# Reshaping a minibinder for ketol-acid reductoisomerase

The target is the N-terminal Rossmann domain of ketol-acid reductoisomerase (KARI) from Geobacillus sp., and its partner is a 67-residue minibinder.

Target sequence: AKVYYNGDANEKYLQSKTVAIIGYGSQGHAHAQNLRDSGVNVIVGLRKGKSWEQAEKDGFAVYSVREATKQADIVMVLLPDEKQPNVYKEEIEPELQPGNALVFAHGFNIHFNQIVPPEHVDVFLVAPKGPGHLVRRTYTEGAGVPALIAVYQDVTGEAKQTALAYAKAIGATRAGVLET

Starting binder: DASEEIREMLRFMALMYKAARENGDTRFGKKKKPYIKAWAEFYGFDDEEEAELYRELKRLIKEVERQ

The predicted pose of the binder on its target:
């Protein structure tokens, strides 16, 4: 195994891409804000409610989960694990296009077949090892929270590079990223 | 549970140390300090509690390197 740092990631793999952050809780706000601060085009997918209002106050374009997925190249699912299968089936799966990336921060639903992704998308994990508050705070201080990445499905040939670019954009390669 | 999160964090760091050392990479050792300090501040740890995090990490590094 190797530890990856800033120089091992290439932000070109996120250039001209839209990342949809599905969920705006602890991890969601941190990912969205760090990605935006890194120059990535970020939208947020939510249902109406307090998180929607907070994401708008924070300056993000907010859409329904379905519409955010439709617009995005990269869909990061940051809902609670127990909510993910139904939202995925109803609001995400129908909108995934060939060459999109479906991304998770926790592997439970993939490993236990609660979500079975379509064959035409990349699927990978980017898992910072710390609470979202720390992911955001350390980024603003010029540091980062180390992360785990794992590629479950690579249809584009670029999944690992995209995962590393995403990890860099949230600050993780400032501290170190381990591939499993 | 905060105790489990901390143990999980320290074990992950120990695995990262092992991976770094296996490749002759000395950079990870220098990068851990802001991360551990942020955890200590997040949980309100005093100086002694923070020092214990470093001691436990040192023990875990030795443990994972023997495996």
């Amino acid at each position: 195994a190797k530890v990856y740092y800033n120089g091992d990631a290439n932000e070109k793999y996120l250039q001209s891409k839209t990342v949809a952050i599905i969920g705006y809780g602890s991890q969601g706000h941190a990912h969205a804000q760090n990605l935006r601060d890194s120059g990535v085009n970020v939208i947020v997918g939510l249902r109406k409610g307090k998180s929607w209002e907070q994401a708008e106050k924070d300056g993000f374009a907010v859409y329904s989960v379905r519409e955010a997925t439709k617009q995005a190249d990269i869909v990061m699912v940051l809902l609670p694990d127990e909510k993910q299968p139904n939202v995925y089936k109803e609001e995400i799966e129908p909108e995934l296009q060939p060459g999109n990336a479906l991304v998770f921060a926790h592997g439970f639903n993939i490993h236990f077949n609660q979500i079975v992704p379509p064959e035409h998308v990349d699927v990978f994990l980017v898992a910072p090892k710390g609470p979202g508050h720390l992911v955001r705070r350390t980024y603003t201080e010029g540091a980062g929270v180390p992360a785990l990445i794992a590629v479950y499905q690579d249809v584009t040939g670029e999944a690992k590079q995209t995962a590393l670019a995403y990890a860099k954009a949230i600050g993780a390669t400032r501290a170190g990223v381990l591939e499993t | 549970d905060a105790s489990e999160e901390i143990r999980e964090m320290l074990r992950f760091m120990a695995l990262m140390y092992k991976a770094a050392r296996e490749n002759g990479d000395t950079r990870f050792g220098k990068k851990k300090k802001p991360y551990i300090k942020a955890w200590a501040e997040f949980y309100g740890f005093d100086d002694e509690e923070e020092a214990e995090l470093y001691r436990e990490l040192k023990r875990l590094i030795k443990e994972v390197e023997r495996q």

The site joins the target's N-terminal residues, Ala1 to Tyr5, with a largely nonpolar patch around Pro146, Leu148 and Leu178 and a flank formed by Pro131, His133 and Leu134. The binder's first helix lays Phe12 and Met16 on the patch, while its second covers the flank with Trp39 and Phe42.

Every structure and effect on binding here comes from computation, not experiment. Each variant is built on, and compared with, the best design so far, called the reference. Substitutions are always in the binder.

## Arg27 to Met and Glu41 to Trp

Predicted affinity for this pair is essentially unaltered. In helix 2, Met27 rests against target Tyr5 as arginine did. Trp41 gives up a salt bridge to target Arg137 but lies against that residue and Leu134, so gains and losses may cancel. The starting design remains the reference.

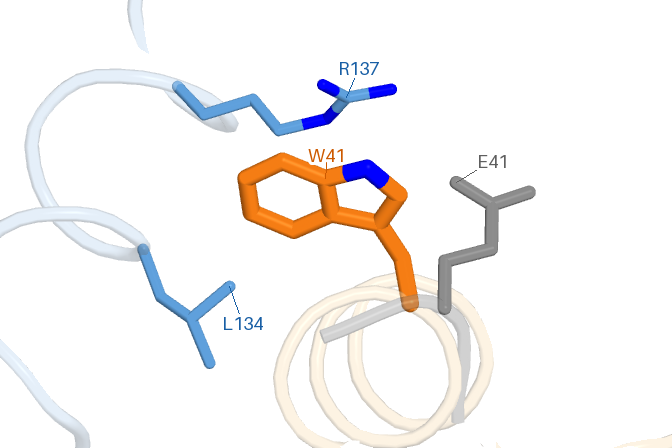
Glu41 to Trp beside target Leu134 and Arg137, with the old side chain gray, the new one orange and target residues blue. Here and below, any dashes link polar atoms that lie close in one sampled model; a bond that most other predictions lack is treated as absent in the text.

## Glu5 to Gly and Asp25 to Phe

Owing to these substitutions, the modelled complex weakens sharply, and no reliable binding pose emerges. In the reference, loop residue Asp25 hydrogen-bonds to target Tyr5, while Glu5 only grazes target Pro131. Phenylalanine cannot make that bond, and glycine may loosen helix 1, but their effects cannot be separated.

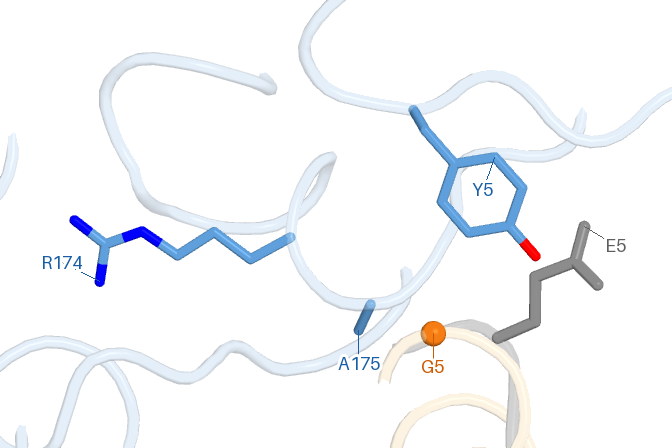
Glu5 to Gly, with the old binder laid onto the new pose and target Tyr5, Arg174 and Ala175 drawn.

## Pro34 to Arg and Tyr35 to Phe

What this pair does is boost predicted binding. Pro34 had no lasting contact, whereas Arg34 hydrogen-bonds to the backbone of target Gly142 and touches Ala143. Phe35 loses tyrosine's bond to the target's Lys129 backbone, but keeps Val145 and Pro146 and adds Leu134. Removing proline may also steady helix 2. Both substitutions enter the reference.

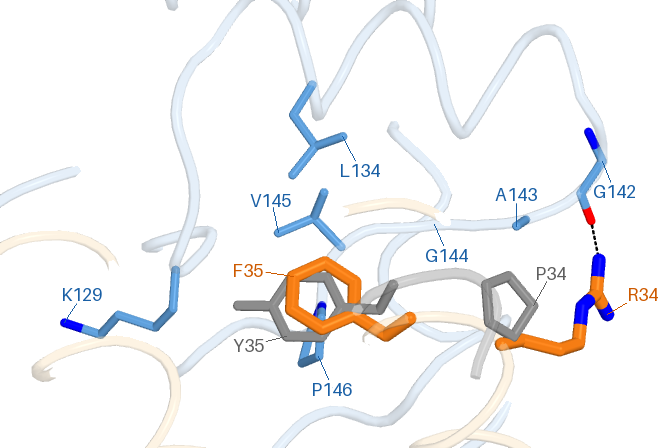
Pro34 to Arg and Tyr35 to Phe near target Lys129, Leu134 and the Gly142 to Pro146 loop.

## Arg27 to Ile

Expected affinity with isoleucine is about the same, and the reference stands. Ile27 leans on target Tyr5 just as arginine and methionine do, suggesting that this contact needs some hydrocarbon surface but no charge.

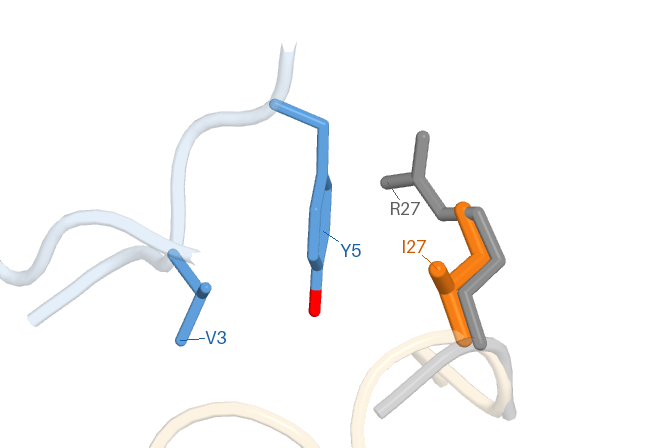
Arg27 to Ile beside target Val3 and Tyr5.

## Phe12 to Glu, Arg34 to Tyr and Phe35 to Met

With these three, the computed complex becomes much weaker. Phe12 touched target Lys129, Pro146, Ala147, Leu148 and Leu178; Glu12 keeps only Lys129, through a salt bridge. Tyr34 trades the bond to target Gly142 for one to Glu141, and Met35 loses target Leu134. Putting a charge on the nonpolar patch is the likeliest culprit, though it is not tested alone.

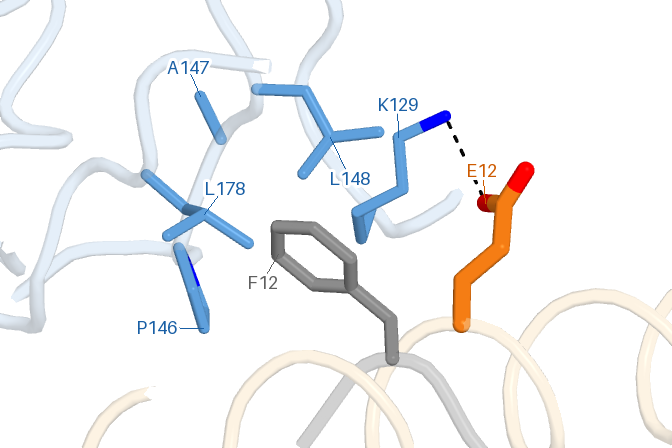
Phe12 to Glu among target Lys129, Pro146, Ala147, Leu148 and Leu178.

## Asn23 to Val

This single substitution greatly reduces predicted binding. Asn23, late in helix 1, hydrogen-bonds to the backbone of target Ala1, which valine only brushes. Binder Asp25 and Lys31 also lose their packing against target Tyr5, so the bond probably holds this edge of the interface in place.

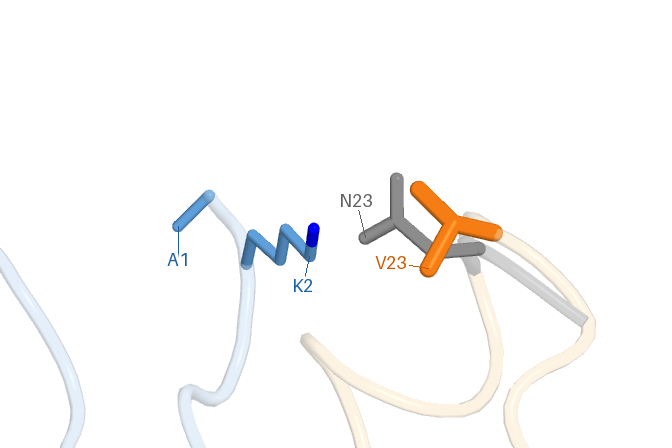
Asn23 to Val beside target Ala1 and Lys2.

## Phe12 to Glu, Ala19 to Phe and Phe42 to Tyr

Predicted affinity for this trio is severely compromised, and there is no trustworthy pose to inspect. Losing the Phe12 ring is again a plausible cause. Extra bulk at position 19, facing target Ala1, or a new hydroxyl at 42, by target Pro131 and Leu134, could contribute.

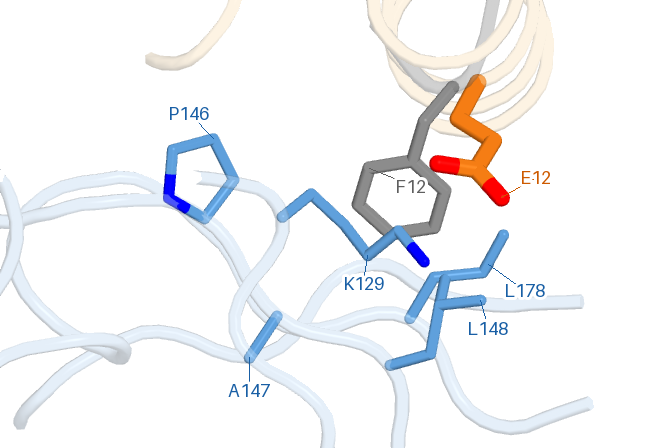
Phe12 to Glu, shown with target Lys129, Pro146 to Leu148, and Leu178.

## Arg27 to Ile, Lys31 to Trp and Phe42 to Asn

These helix 2 changes leave the modelled complex far weaker. Trp31 keeps target Ala175 but loses Tyr5 and a hydrogen bond to the Arg174 backbone. Asn42 bonds to target His133 but lets go of Pro131. Ile27 still touches target Tyr5 and was harmless alone, which points to one or both of the others.

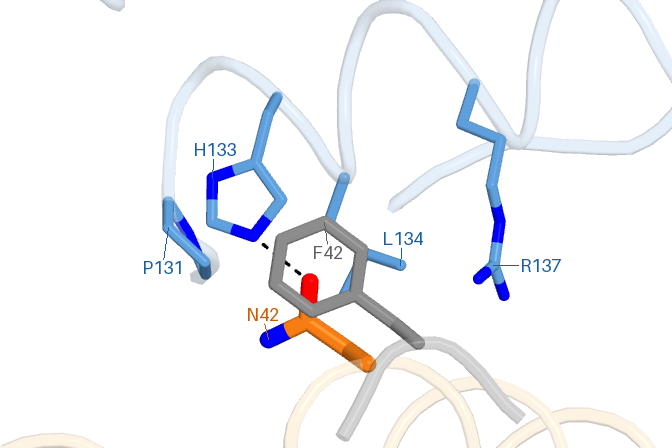
Phe42 to Asn against target Pro131, His133, Leu134 and Arg137.

## Arg34 to Lys and Phe35 to Tyr

What these two do, basically, is leave predicted binding as it was. Lys34 has none of arginine's steady contacts, and Tyr35 moves from target Leu134, Val145 and Pro146 to Ala175, bonding to its backbone. This hints that the earlier gain owed something to removing proline. The reference keeps Arg34 and Phe35.

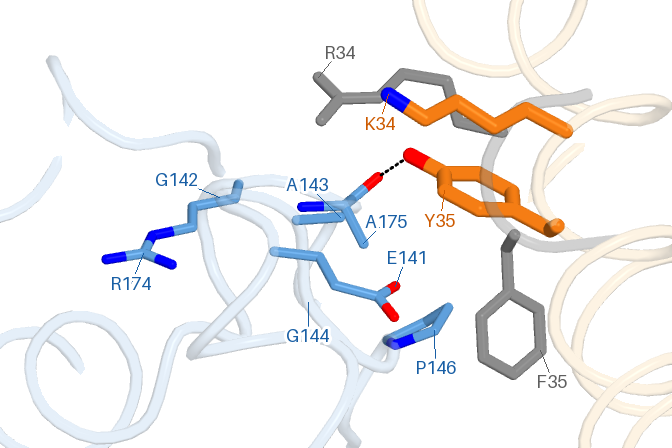
Arg34 to Lys and Phe35 to Tyr near target Gly142, Ala143, Pro146 and Ala175.

## Glu5 to Ile

Computed affinity with isoleucine here is lower. Glu5, in helix 1, scarcely reaches target Pro131, and Ile5 makes no persistent contact. The contacts do not explain the drop, and glutamate stays.

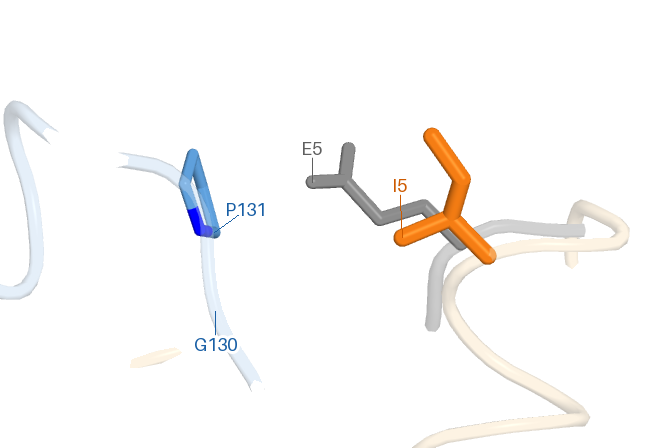
Glu5 to Ile near target Gly130 and Pro131.

## Ala19 to Val, Ala38 to Asp and Glu41 to Asp

Owing to this trio, the predicted complex strengthens slightly. Ala19 touched only target Ala1, while Val19 also reaches Lys2, Val3 and Leu178, and binder Leu15 now meets Leu178 too. In helix 2, Asp41 loses the salt bridge to target Arg137, and Asp38 replaces Glu41 as the negative charge near target Glu141. Fuller packing around valine may outweigh the cost. All three are carried forward.

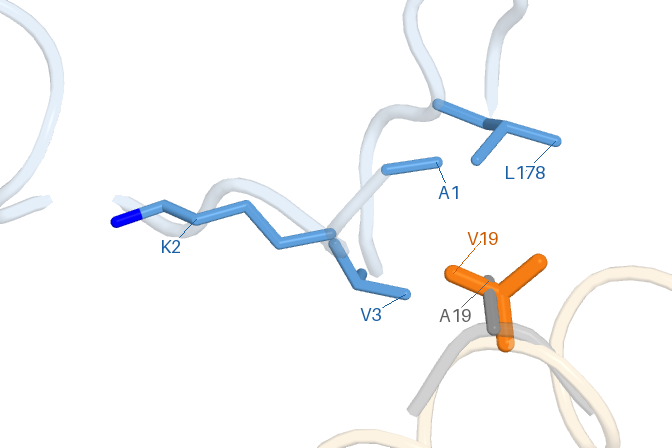
Ala19 to Val among target Ala1, Lys2, Val3 and Leu178.

## Lys31 to Leu

Leucine leaves expected binding about where it was. Lys31 in this reference lies against target Ala175, and Leu31 does likewise, so an aliphatic chain seems sufficient for that contact. The reference retains lysine.

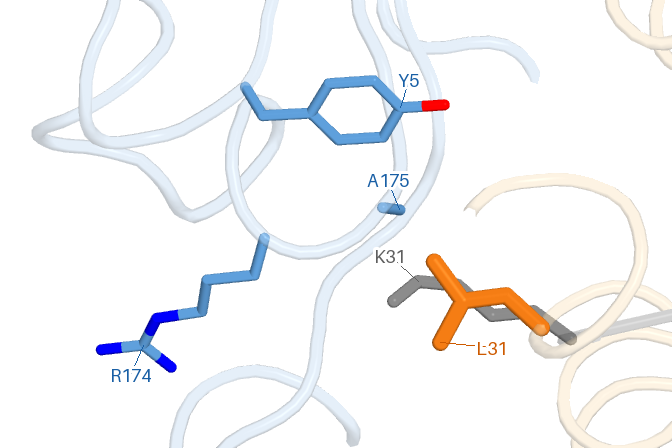
Lys31 to Leu beside target Tyr5, Arg174 and Ala175.

## Met13 to Leu and Glu49 to Gln

Predicted affinity for this pair is improved, and both join the reference. Neither original residue had a steady target contact. Leu13 in helix 1 now just skims target Pro146, and Gln49 in helix 3 still has none, so direct contacts offer little explanation.

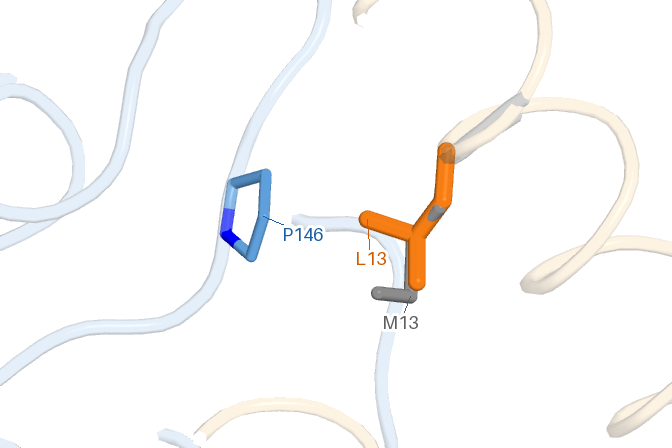
Met13 to Leu near target Pro146.

## Glu48 to Gly

With glycine here, the modelled complex strengthens, and the substitution is kept. Neither residue at this helix 3 position holds the target. Elsewhere, binder Lys31 regains target Tyr5 and the Arg174 backbone, and binder Phe35 regains target Leu134, while other contacts go, including a salt bridge from binder Arg34 to target Glu141. The effect is presumably indirect.

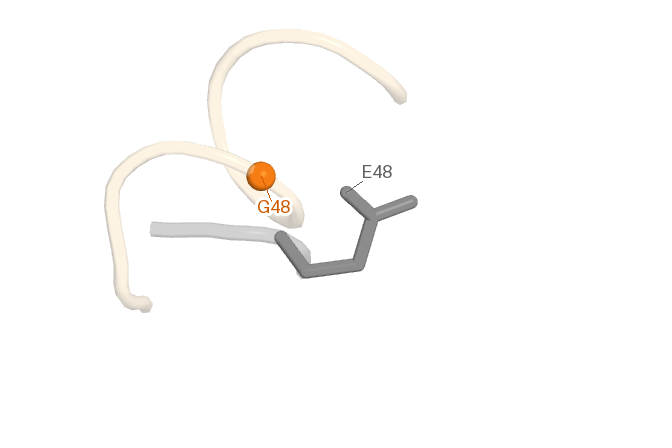
Glu48 to Gly, with no target residue close enough to draw.

## The resulting design

That last variant is the best overall, with far better predicted binding than the start and a confidently modelled interface. It carries Leu13, Val19, Arg34, Phe35, Asp38, Asp41, Gly48 and Gln49.

Final binder: DASEEIREMLRFLALMYKVARENGDTRFGKKKKRFIKDWADFYGFDDGQEAELYRELKRLIKEVERQ

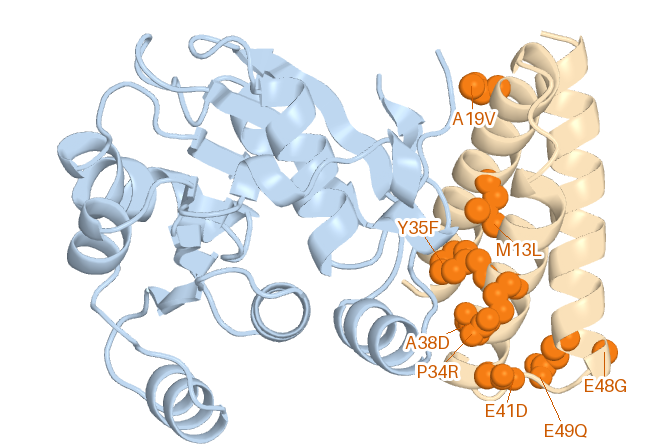
The whole final complex, target pale blue and binder pale orange, with side chains that differ from the start as orange spheres.

## What this target wants

The predictions favor a nonpolar center: an aromatic ring at binder position 12 and hydrophobic side chains at 15, 16 and 19, together covering target Pro146, Leu148, Leu178 and the N-terminus. They favor a second helix without proline at 34, with aromatic residues at 35, 39 and 42 around target Pro146, Leu134 and Pro131. At the edge, they favor hydrogen bonds from binder Asn23 to the target's Ala1 backbone and, less certainly, from binder Asp25 to target Tyr5.

Binder positions 27 and 41 appear tolerant, and 31 accepts lysine or leucine. Valine at 23 and isoleucine at 5 are best avoided, as each lowers predicted binding alone. Glutamate at 12 is a strong suspect, while Gly5, Phe25, Trp31 and Asn42 also warrant caution, though all of these appear only in combinations.